The target is guanylate kinase, the enzyme that converts GMP to GDP. The site spans a helical surface with both small nonpolar and charged side chains, along with neighboring strands and loops that carry aromatic and polar groups.

Target sequence: MLRRPLAGLAAAALGRAPPDGMSGPRPVVLSGPSGAGKSTLLKRLLQEHSGIFGFSVSHTTRNPRPGEENGKDYYFVTREVMQRDIAAGDFIEHAEFSGNLYGTSKVAVQAVQAMNRICVLDVDLQGVRNIKATDLRPIYISVQPPSLHVLEQRLRQRNTETEESLVKRLAAAQADMESSKEPGLFDVVIINDSLDQAYAELKEALSEEIKKAQRTG

The binder is a 122-residue nanobody, starting as: QVQLVESGGGSVQAGGSLRLSCAASGSTSGIIVTGWYRQAPGKQRELVAAIYPNGRTYYADFVKGRFTISRDNAKNTVYLQMNSLKPEDTAVYYCKASKPNPRGYDDFYDYWGQGTQVTVSS

Co-folded model of the target and the binder:
């Protein structure tokens, strides 16, 4: 029984691999500490530009929490399956937290790009560094509060924080803010002091990609 | 993965002092805050003090100027110096270290010590 030669796979890899997003809108990596206003800015952007953004749905090995749905919040997979797929190179980036794996699938990003939409990747700083080692070439945007003091004031004004939660969130924010100063890590750093001003900066940073996504619609 | 061992508890008369130690071992990289908590009988566990990697500190209002948290990075040990102790400070004191979820969802993995008893008599 004759096996198919590997030459067909090699020929597809040598010059016929699909573009990894180089011809359509570039993906966007959005990073920043909790409470900096990323979600609020994104909600406003989506309301103004309906249908031109997509999010990559991450994979995880943790069990779903109440109210989470497979394929919407995460693709929930077993550790065995995910480890196999990581070894096969099916993930752009992956990380481990609390004994569980998390990752961004190449297929998930490609699916958004195939719809001529801007793929939004919401990852931590290690995820940012992992993606920089790939040929994805997204736009790297950091959203930051003006200071830790302002962030603390905003979180306290919500009246939803215990002191324990606040200490942990501020510690995480301080670590993120310090690490985000690494030269060359982000293309754009947006200081969210005024929501209107921060939004205008976000729109400007994405203006070319928004145009690309709109040209087919 | 992170193991915390508290020491330095005991009995002391009001006005006295104790120094608690929390030695960390295992995979300690990525800890973004270490804190002391206490739990008196029949009460909920409460945050007493915390220290960040850059040395910034937090203190609960009820310890106001009496307690000092500090860190020795070479020993992976966090200390709580407790001065001017009051009977109300009687509790089991716990050390906690927290690592953040790398996905930034305000989720943390918390590691707890077994606790050390502090008893302050009138």
């Amino acid at each position: 029984m004759l096996r198919r030669p590997l030459a067909g796979l090699a020929a597809a890899a040598l010059g016929r691999a699909p573009p990894d997003g180089m011809s359509g809108p570039r993906p966007v990596v959005l990073s920043g500490p909790s409470g900096a206003g990323k979600s609020t800015l994104l909600k406003r952007l989506l309301q103004e530009h309906s249908g031109i953004f997509g999010f990559s749905v991450s994979h995880t090995t943790r069990n779903p929490r109440p109210g989470e749905e497979n394929g919407k919040d995460y693709y929930f997979v077993t550790r065995e399956v995910m480890q196999r797929d990581i070894a096969a190179g099916d993930f752009i980036e992956h990380a481990e937290f609390s004994g569980n794996l998390y990752g961004t699938s190449k297929v998930a990003v490609q699916a958004v790009q195939a719809m001529n939409r801007i793929c939004v990747l919401d990852v931590d700083l290690q995820g940012v560094r992992n993606i920089k080692a790939t040929d994805l070439r997204p736009i790297y945007i950091s959203v930051q509060p003006p200071s830790l003091h302002v962030l603390e004031q905003r979180l306290r004004q919500r009246n939803t924080e215990t002191e324990e939660s606040l200490v942990k969130r501020l510690a995480a924010a301080q670590a993120d803010m310090e690490s985000s100063k690494e030269p060359g890590l982000f293309d754009v750093v947006i200081i969210n002091d005024s929501l209107d001003q921060a939004y205008a900066e976000l729109k400007e940073a994405l203006s070319e990609e928004i145009k690309k996504a709109q040209r087919t619609g | 993965q992170v193991q915390l061992v508290e020491s330095g508890g005991g009995s002391v008369q009001a006005g006295g002092s104790l120094r608690l130690s929390c030695a960390a071992s295992g995979s300690t990289s990525g800890i973004i805050v270490t804190g002391w908590y206490r739990q008196a009988p029949g009460k909920q566990r409460e945050l007493v003090a915390a220290i960040y990697p850059n040395g910034r500190t937090y203190y609960a209002d009820f310890v106001k100027g009496r307690f000092t948290i500090s860190r020795d990075n070479a020993k992976n040990t966090v200390y709580l110096q407790m001065n001017s102790l009051k009977p109300e400070d009687t509790a089991v004191y716990y050390c906690k270290a927290s690592k953040p979820n790398p996905r930034g969802y305000d989720d943390f993995y918390d590691y707890w010590g077994q606790g050390t008893q502090v008893t302050v008599s009138s």

Numbering is sequential along each chain and follows no antibody scheme. The binder's CDR1 and CDR2 loops face the helices, while CDR3 also reaches the strands and loops. Each candidate is made from the parent, the best design so far. All structures and binding effects here are predicted by computation; none is measured in a laboratory.

## Candidate 1

The swaps are N101→L, D106→Y and Y109→F, all in CDR3. N101 rests against target F97, and Y109 against target F97 and S98. D106 hydrogen-bonds to target S34 and forms a salt bridge with target R169.

The modelled interaction is essentially unchanged, so the parent stays. L101 and F109 still meet target F97, while Y106 lies against target S34 without the polar bonds. New packing elsewhere, including binder P102 against target Y102, may offset that loss.

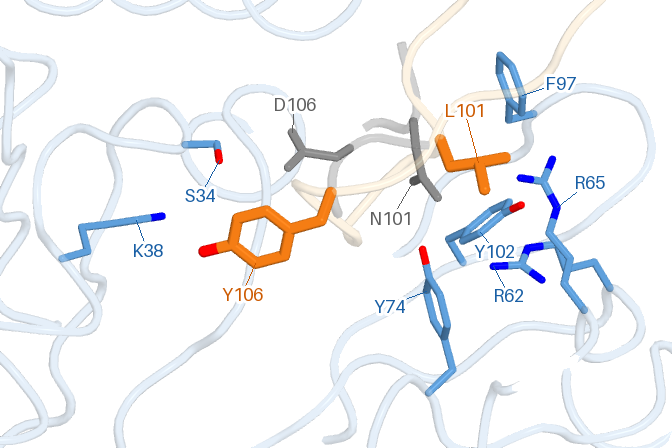
Binder D106→Y and N101→L near target S34 and F97, with old side chains gray, new ones orange and target residues blue. Dashes in these pictures mark polar contacts in a single prediction; the text goes by what most predictions agree on, which may be fewer bonds.

## Candidate 2

This candidate combines A50→M in CDR2 with R103→V and Y109→L. A50 grazes target V167, R103 pairs with target E93 and leans on target Y102, and Y109 meets target F97 and S98.

The set is computed to be strongly unfavorable and is dropped. No reliable bound structure emerges. Valine cannot keep arginine's salt bridge, a plausible cost, but the other swaps may also contribute.

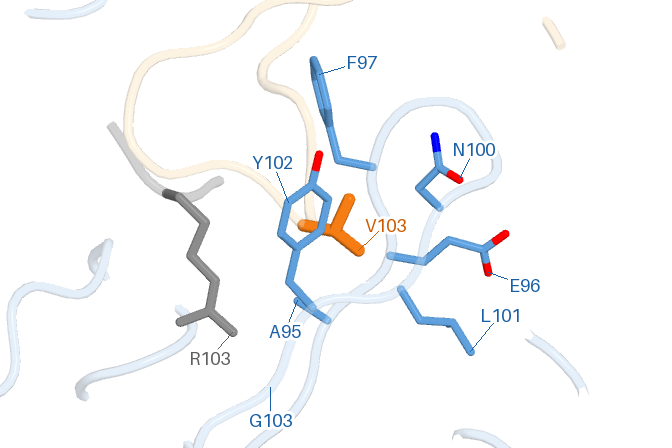
Binder R103→V laid onto the parent's pose, near target A95, F97 and Y102.

## Candidate 3

I32→R in CDR1 accompanies N101→F and Y105→F. I32 covers target A171 and A172, N101 touches target F97, and Y105 only brushes target D122.

The modelled interaction gets weaker, and the parent is kept. The binder's placement is uncertain. A long, charged arginine may fit poorly against the alanine patch, though its effect is not isolated.

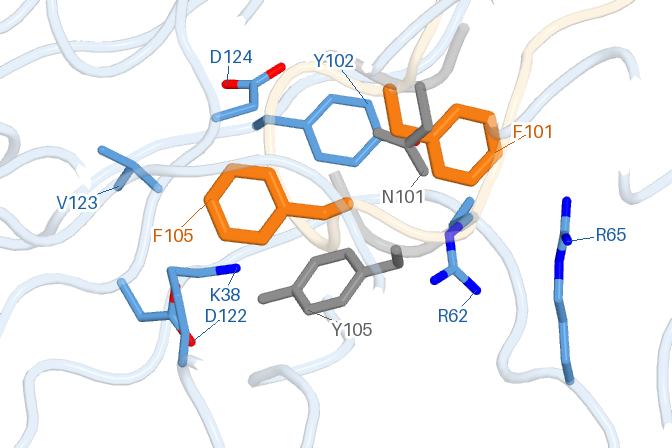
Binder Y105→F and N101→F, with target R65, Y102 and D122.

## Candidate 4

Here the swaps are R56→L, S98→D and F108→Q. R56, in CDR2, forms a salt bridge with target E152. Binder S98 and F108 both lie against target K168, and F108 also reaches target A172.

A much weaker modelled interaction rules these out, and the new contacts cannot be assigned. Losing a charge pair and an aromatic packing surface together could account for the decline.

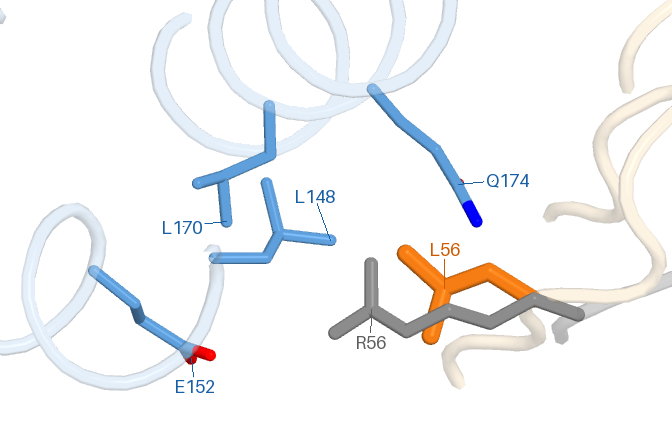
Binder R56→L laid onto the parent's pose, near target L148, E152 and Q174.

## Candidate 5

G30→R in CDR1 comes with K99→E and D107→E in CDR3. G30 has no lasting contact, K99 skims target F97, and D107 pairs with target R65.

The modelled interaction gets much stronger, and all three swaps enter the parent. R30 forms a salt bridge with target D124. E107 keeps the bridge to target R65 and, being a carbon longer, also meets target F97, which E99 still only skims. Binder R103 gains a hydrogen bond to target S58. The added charge pair and reach probably help, but no single swap can take the credit.

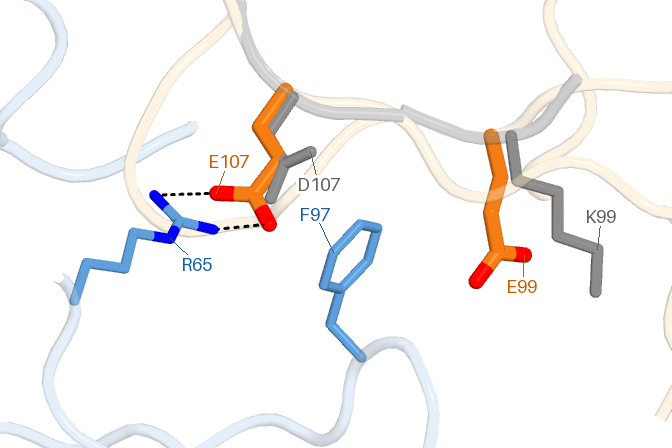
Binder D107→E and K99→E beside target R65 and F97.

## Candidate 6

D106→R and F108→K place positive charges in CDR3. D106 bonds to target S34 and R169, while F108 nestles against target K168, R169 and A172.

The pair is computed to be highly unfavorable and is discarded. There is no dependable pose to inspect, but repulsion from target K168 and R169 is a likely cause, perhaps compounded by losing the ring.

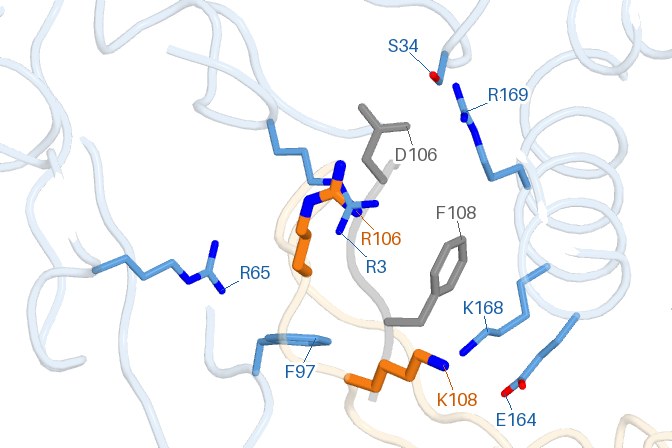
Binder F108→K and D106→R laid onto the parent's pose, near target S34, K168 and R169.

## Candidate 7

Isoleucines arrive through P100→I, N101→I and R103→I. N101 contacts target F97, as P100 does faintly. R103 bonds to target S58 and E93 and lies along target Y102 and G103.

The modelled interaction weakens sharply, leaving the parent in place. The bound arrangement is unresolved. Isoleucine cannot supply arginine's polar bonds, and removing proline may also change the loop's shape.

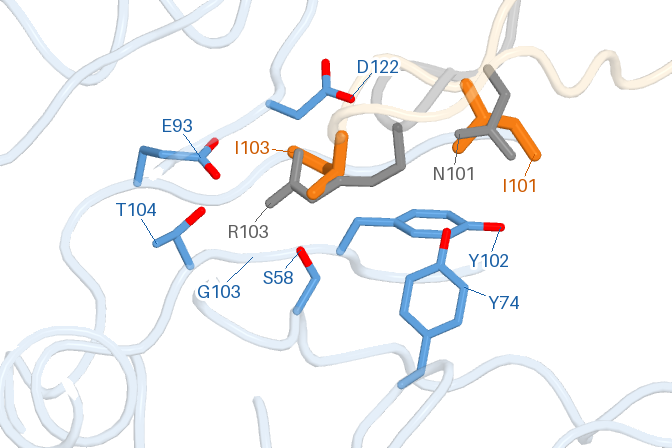
Binder R103→I and N101→I, with target S58, E93 and Y102.

## Candidate 8

N54→K in CDR2 is paired with E99→I. N54 sits against target Q174, and E99 hardly reaches target F97.

These swaps are computed to be unfavorable and are not kept. K54 shifts to target E178 without forming a salt bridge, and I99 settles against target F97. Hydrogen bonds appear elsewhere, but binder P102 loses its contact with target A95 and its backbone hydrogen bond to target D124. That disturbance may outweigh the gains.

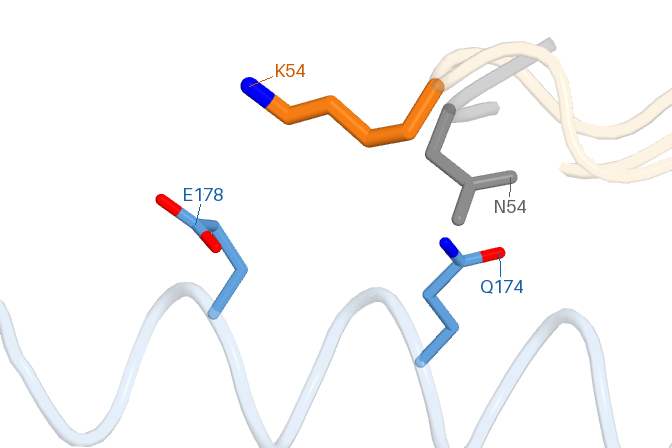
Binder N54→K beside target Q174 and E178.

## Candidate 9

Y52→F removes a hydroxyl from a CDR2 ring that lies on target V167, L170 and A171.

The modelled interaction holds about level, and the parent retains tyrosine. F52 keeps target L170 and A171 but leaves V167, and binder I32 loses contact with target A171. The ring appears to do most of the work in this setting.

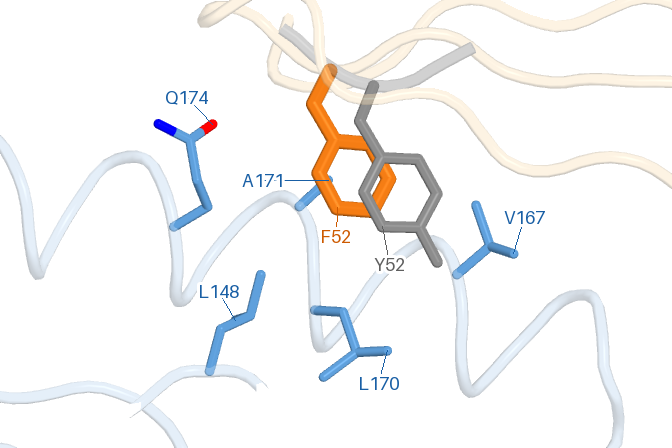
Binder Y52→F among target V167, L170 and A171.

## Candidate 10

The swaps are N101→E, R103→H and F108→L. N101 touches target F97, R103 bonds to target S58 and E93, and F108 contacts target K168, R169 and A172.

Together they are computed to be very unfavorable, so the parent stands. E101 gains a salt bridge with target R62, and H103 still hydrogen-bonds to target S58. However, the bridge to target E93 disappears, L108 reaches only target K168, and binder R30 and P102 lose their bonds to target D124. The new contacts seem unable to replace the ones surrendered.

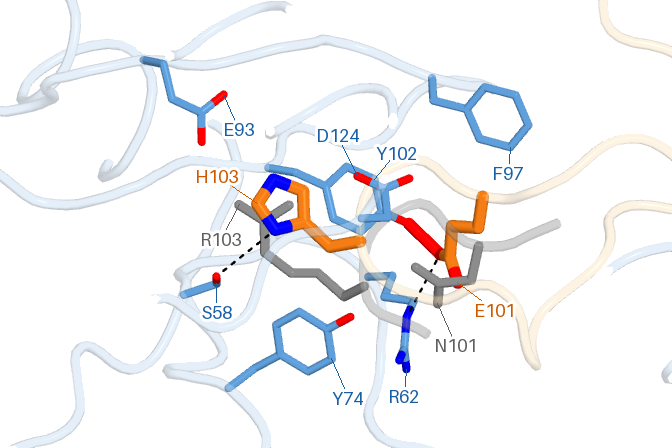
Binder R103→H and N101→E, with target S58, R62, E93 and Y102.

## Candidate 11

E99→S joins Y105→L. E99 grazes target F97. In the current parent, Y105 fits against target G32, P33, D124 and D176, hydrogen-bonding to target D176 and the backbone of target L125.

The modelled interaction becomes far weaker, and neither swap is retained. S99 touches target F97, while L105 meets only target S34. Losing tyrosine's broad ring and hydrogen bonds is the likelier explanation, although the swaps are not tested separately.

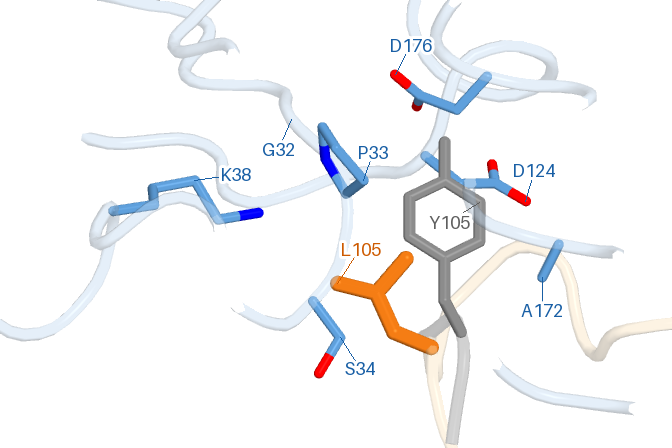
Binder Y105→L near target G32, S34, D124 and D176.

## Candidate 12

Y105→V, D106→L and F108→P alter one stretch of CDR3. Y105 sits by target D124 and D176, D106 bonds to target S34 and R169, and F108 rests on the target helix around K168.

This combination is computed to be strongly unfavorable and is set aside. No trustworthy placement is found. The new side chains cannot hydrogen-bond, and proline restricts the backbone; either could unseat the loop.

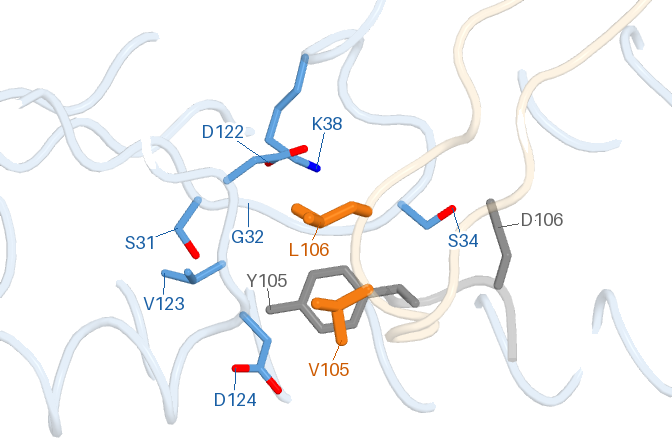
Binder Y105→V and D106→L, with target G32, S34 and D124.

## Candidate 13

N54→S is tried with G104→N. N54 contacts target Q174, while G104 in CDR3 has no consistent partner.

The modelled interaction gets stronger, and both swaps pass into the parent. S54 hydrogen-bonds to target Q174, and N104 remains without a steady contact. Hydrogen bonds also appear from binder Y37 to target E164 and from binder R103 to target T104. Serine's short polar side chain may suit its site, though N104 could help indirectly by shaping the loop.

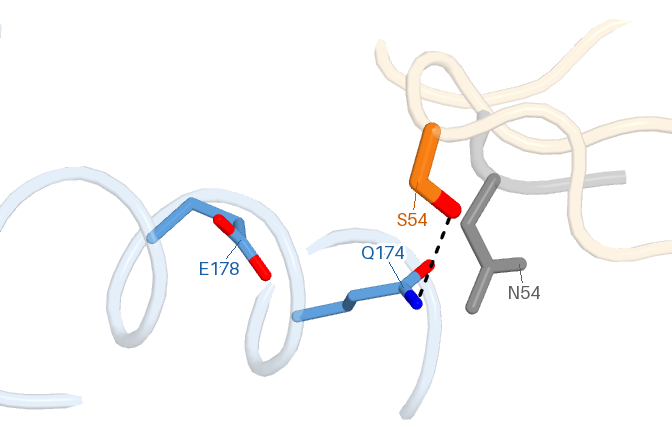
Binder N54→S beside target Q174 and E178.

## Candidate 14

Y52→F is now made in the updated parent, where Y52 touches target V167, A171 and Q174.

The swap is computed to be favorable and is carried forward. F52 lies on target L170, A171 and Q174, while binder Y37 loses its hydrogen bond to target E164. The same swap is neutral in candidate 9, so its value appears to depend on context, perhaps the nearby binder S54. The contacts alone do not explain the gain.

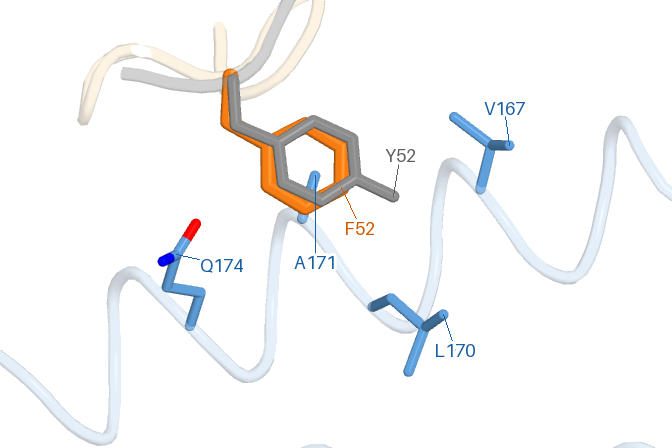
Binder Y52→F among target V167, L170, A171 and Q174.

## Candidate 15

R103→W is the only swap. R103 forms a salt bridge with target E93, hydrogen-bonds to target S58, T104 and the D122 backbone, and rests against target Y74 and Y102.

The modelled interaction gets weaker, so arginine stays. W103 presses against target E93, H94, A95, Y102 and G103 but makes none of those polar bonds, and binder R30 loses its bridge to target D124. Bulk apparently cannot substitute for arginine's charge and hydrogen bonding.

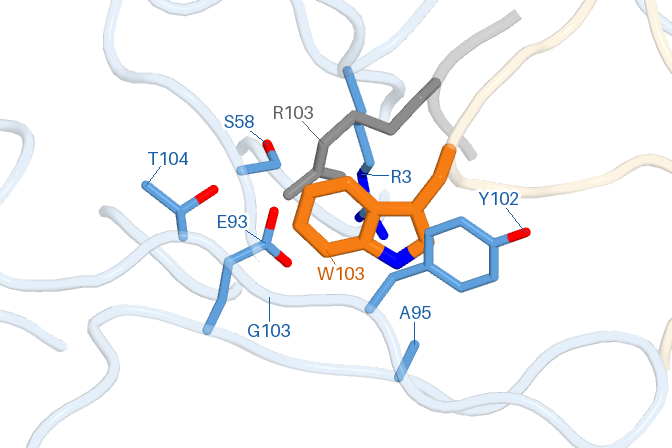
Binder R103→W, with target S58, E93, Y102 and T104.

## What the predictions favor

The best design overall is candidate 14, with a modelled interaction much stronger than the start's and a confidently predicted interface. It carries G30→R, Y52→F, N54→S, K99→E, G104→N and D107→E.

Final sequence: QVQLVESGGGSVQAGGSLRLSCAASGSTSRIIVTGWYRQAPGKQRELVAAIFPSGRTYYADFVKGRFTISRDNAKNTVYLQMNSLKPEDTAVYYCKASEPNPRNYDEFYDYWGQGTQVTVSS

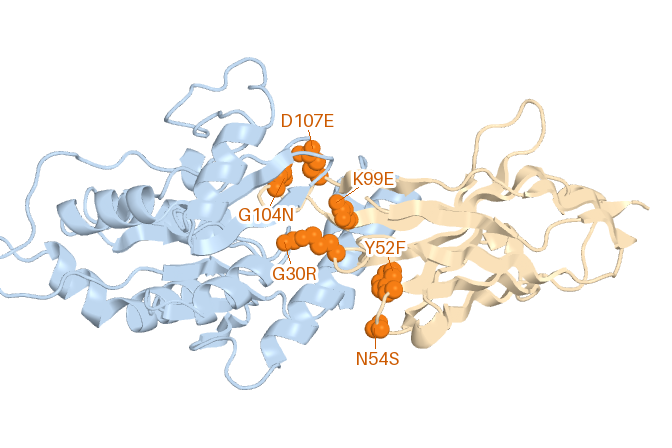
The final complex, with the target pale blue, the binder pale orange and side chains that differ from the start as orange spheres.

The predictions favor a CDR3 that matches the target's charges. Arginine at binder position 103, facing target E93 and its polar neighbors, has the clearest support. Grouped swaps suggest keeping tyrosine at 105 and phenylalanine at 108, and placing glutamate at 107 opposite target R65. Binder D106 complements target R169, although one combination tolerates tyrosine there.

In the other loops, the favored design has arginine at 30 for target D124, a nonpolar side chain at 32, and phenylalanine at 52 against the helix. It also has a small hydrogen-bonding residue at 54 for target Q174 and arginine at 56 for target E152. Of these, only position 52 is tested alone.

The predictions argue against adding positive charge beside target K168 and R169, replacing the rings at binder 105 and 108 with nonaromatic side chains, and trading the polar bonds of binder R103 for nonpolar packing.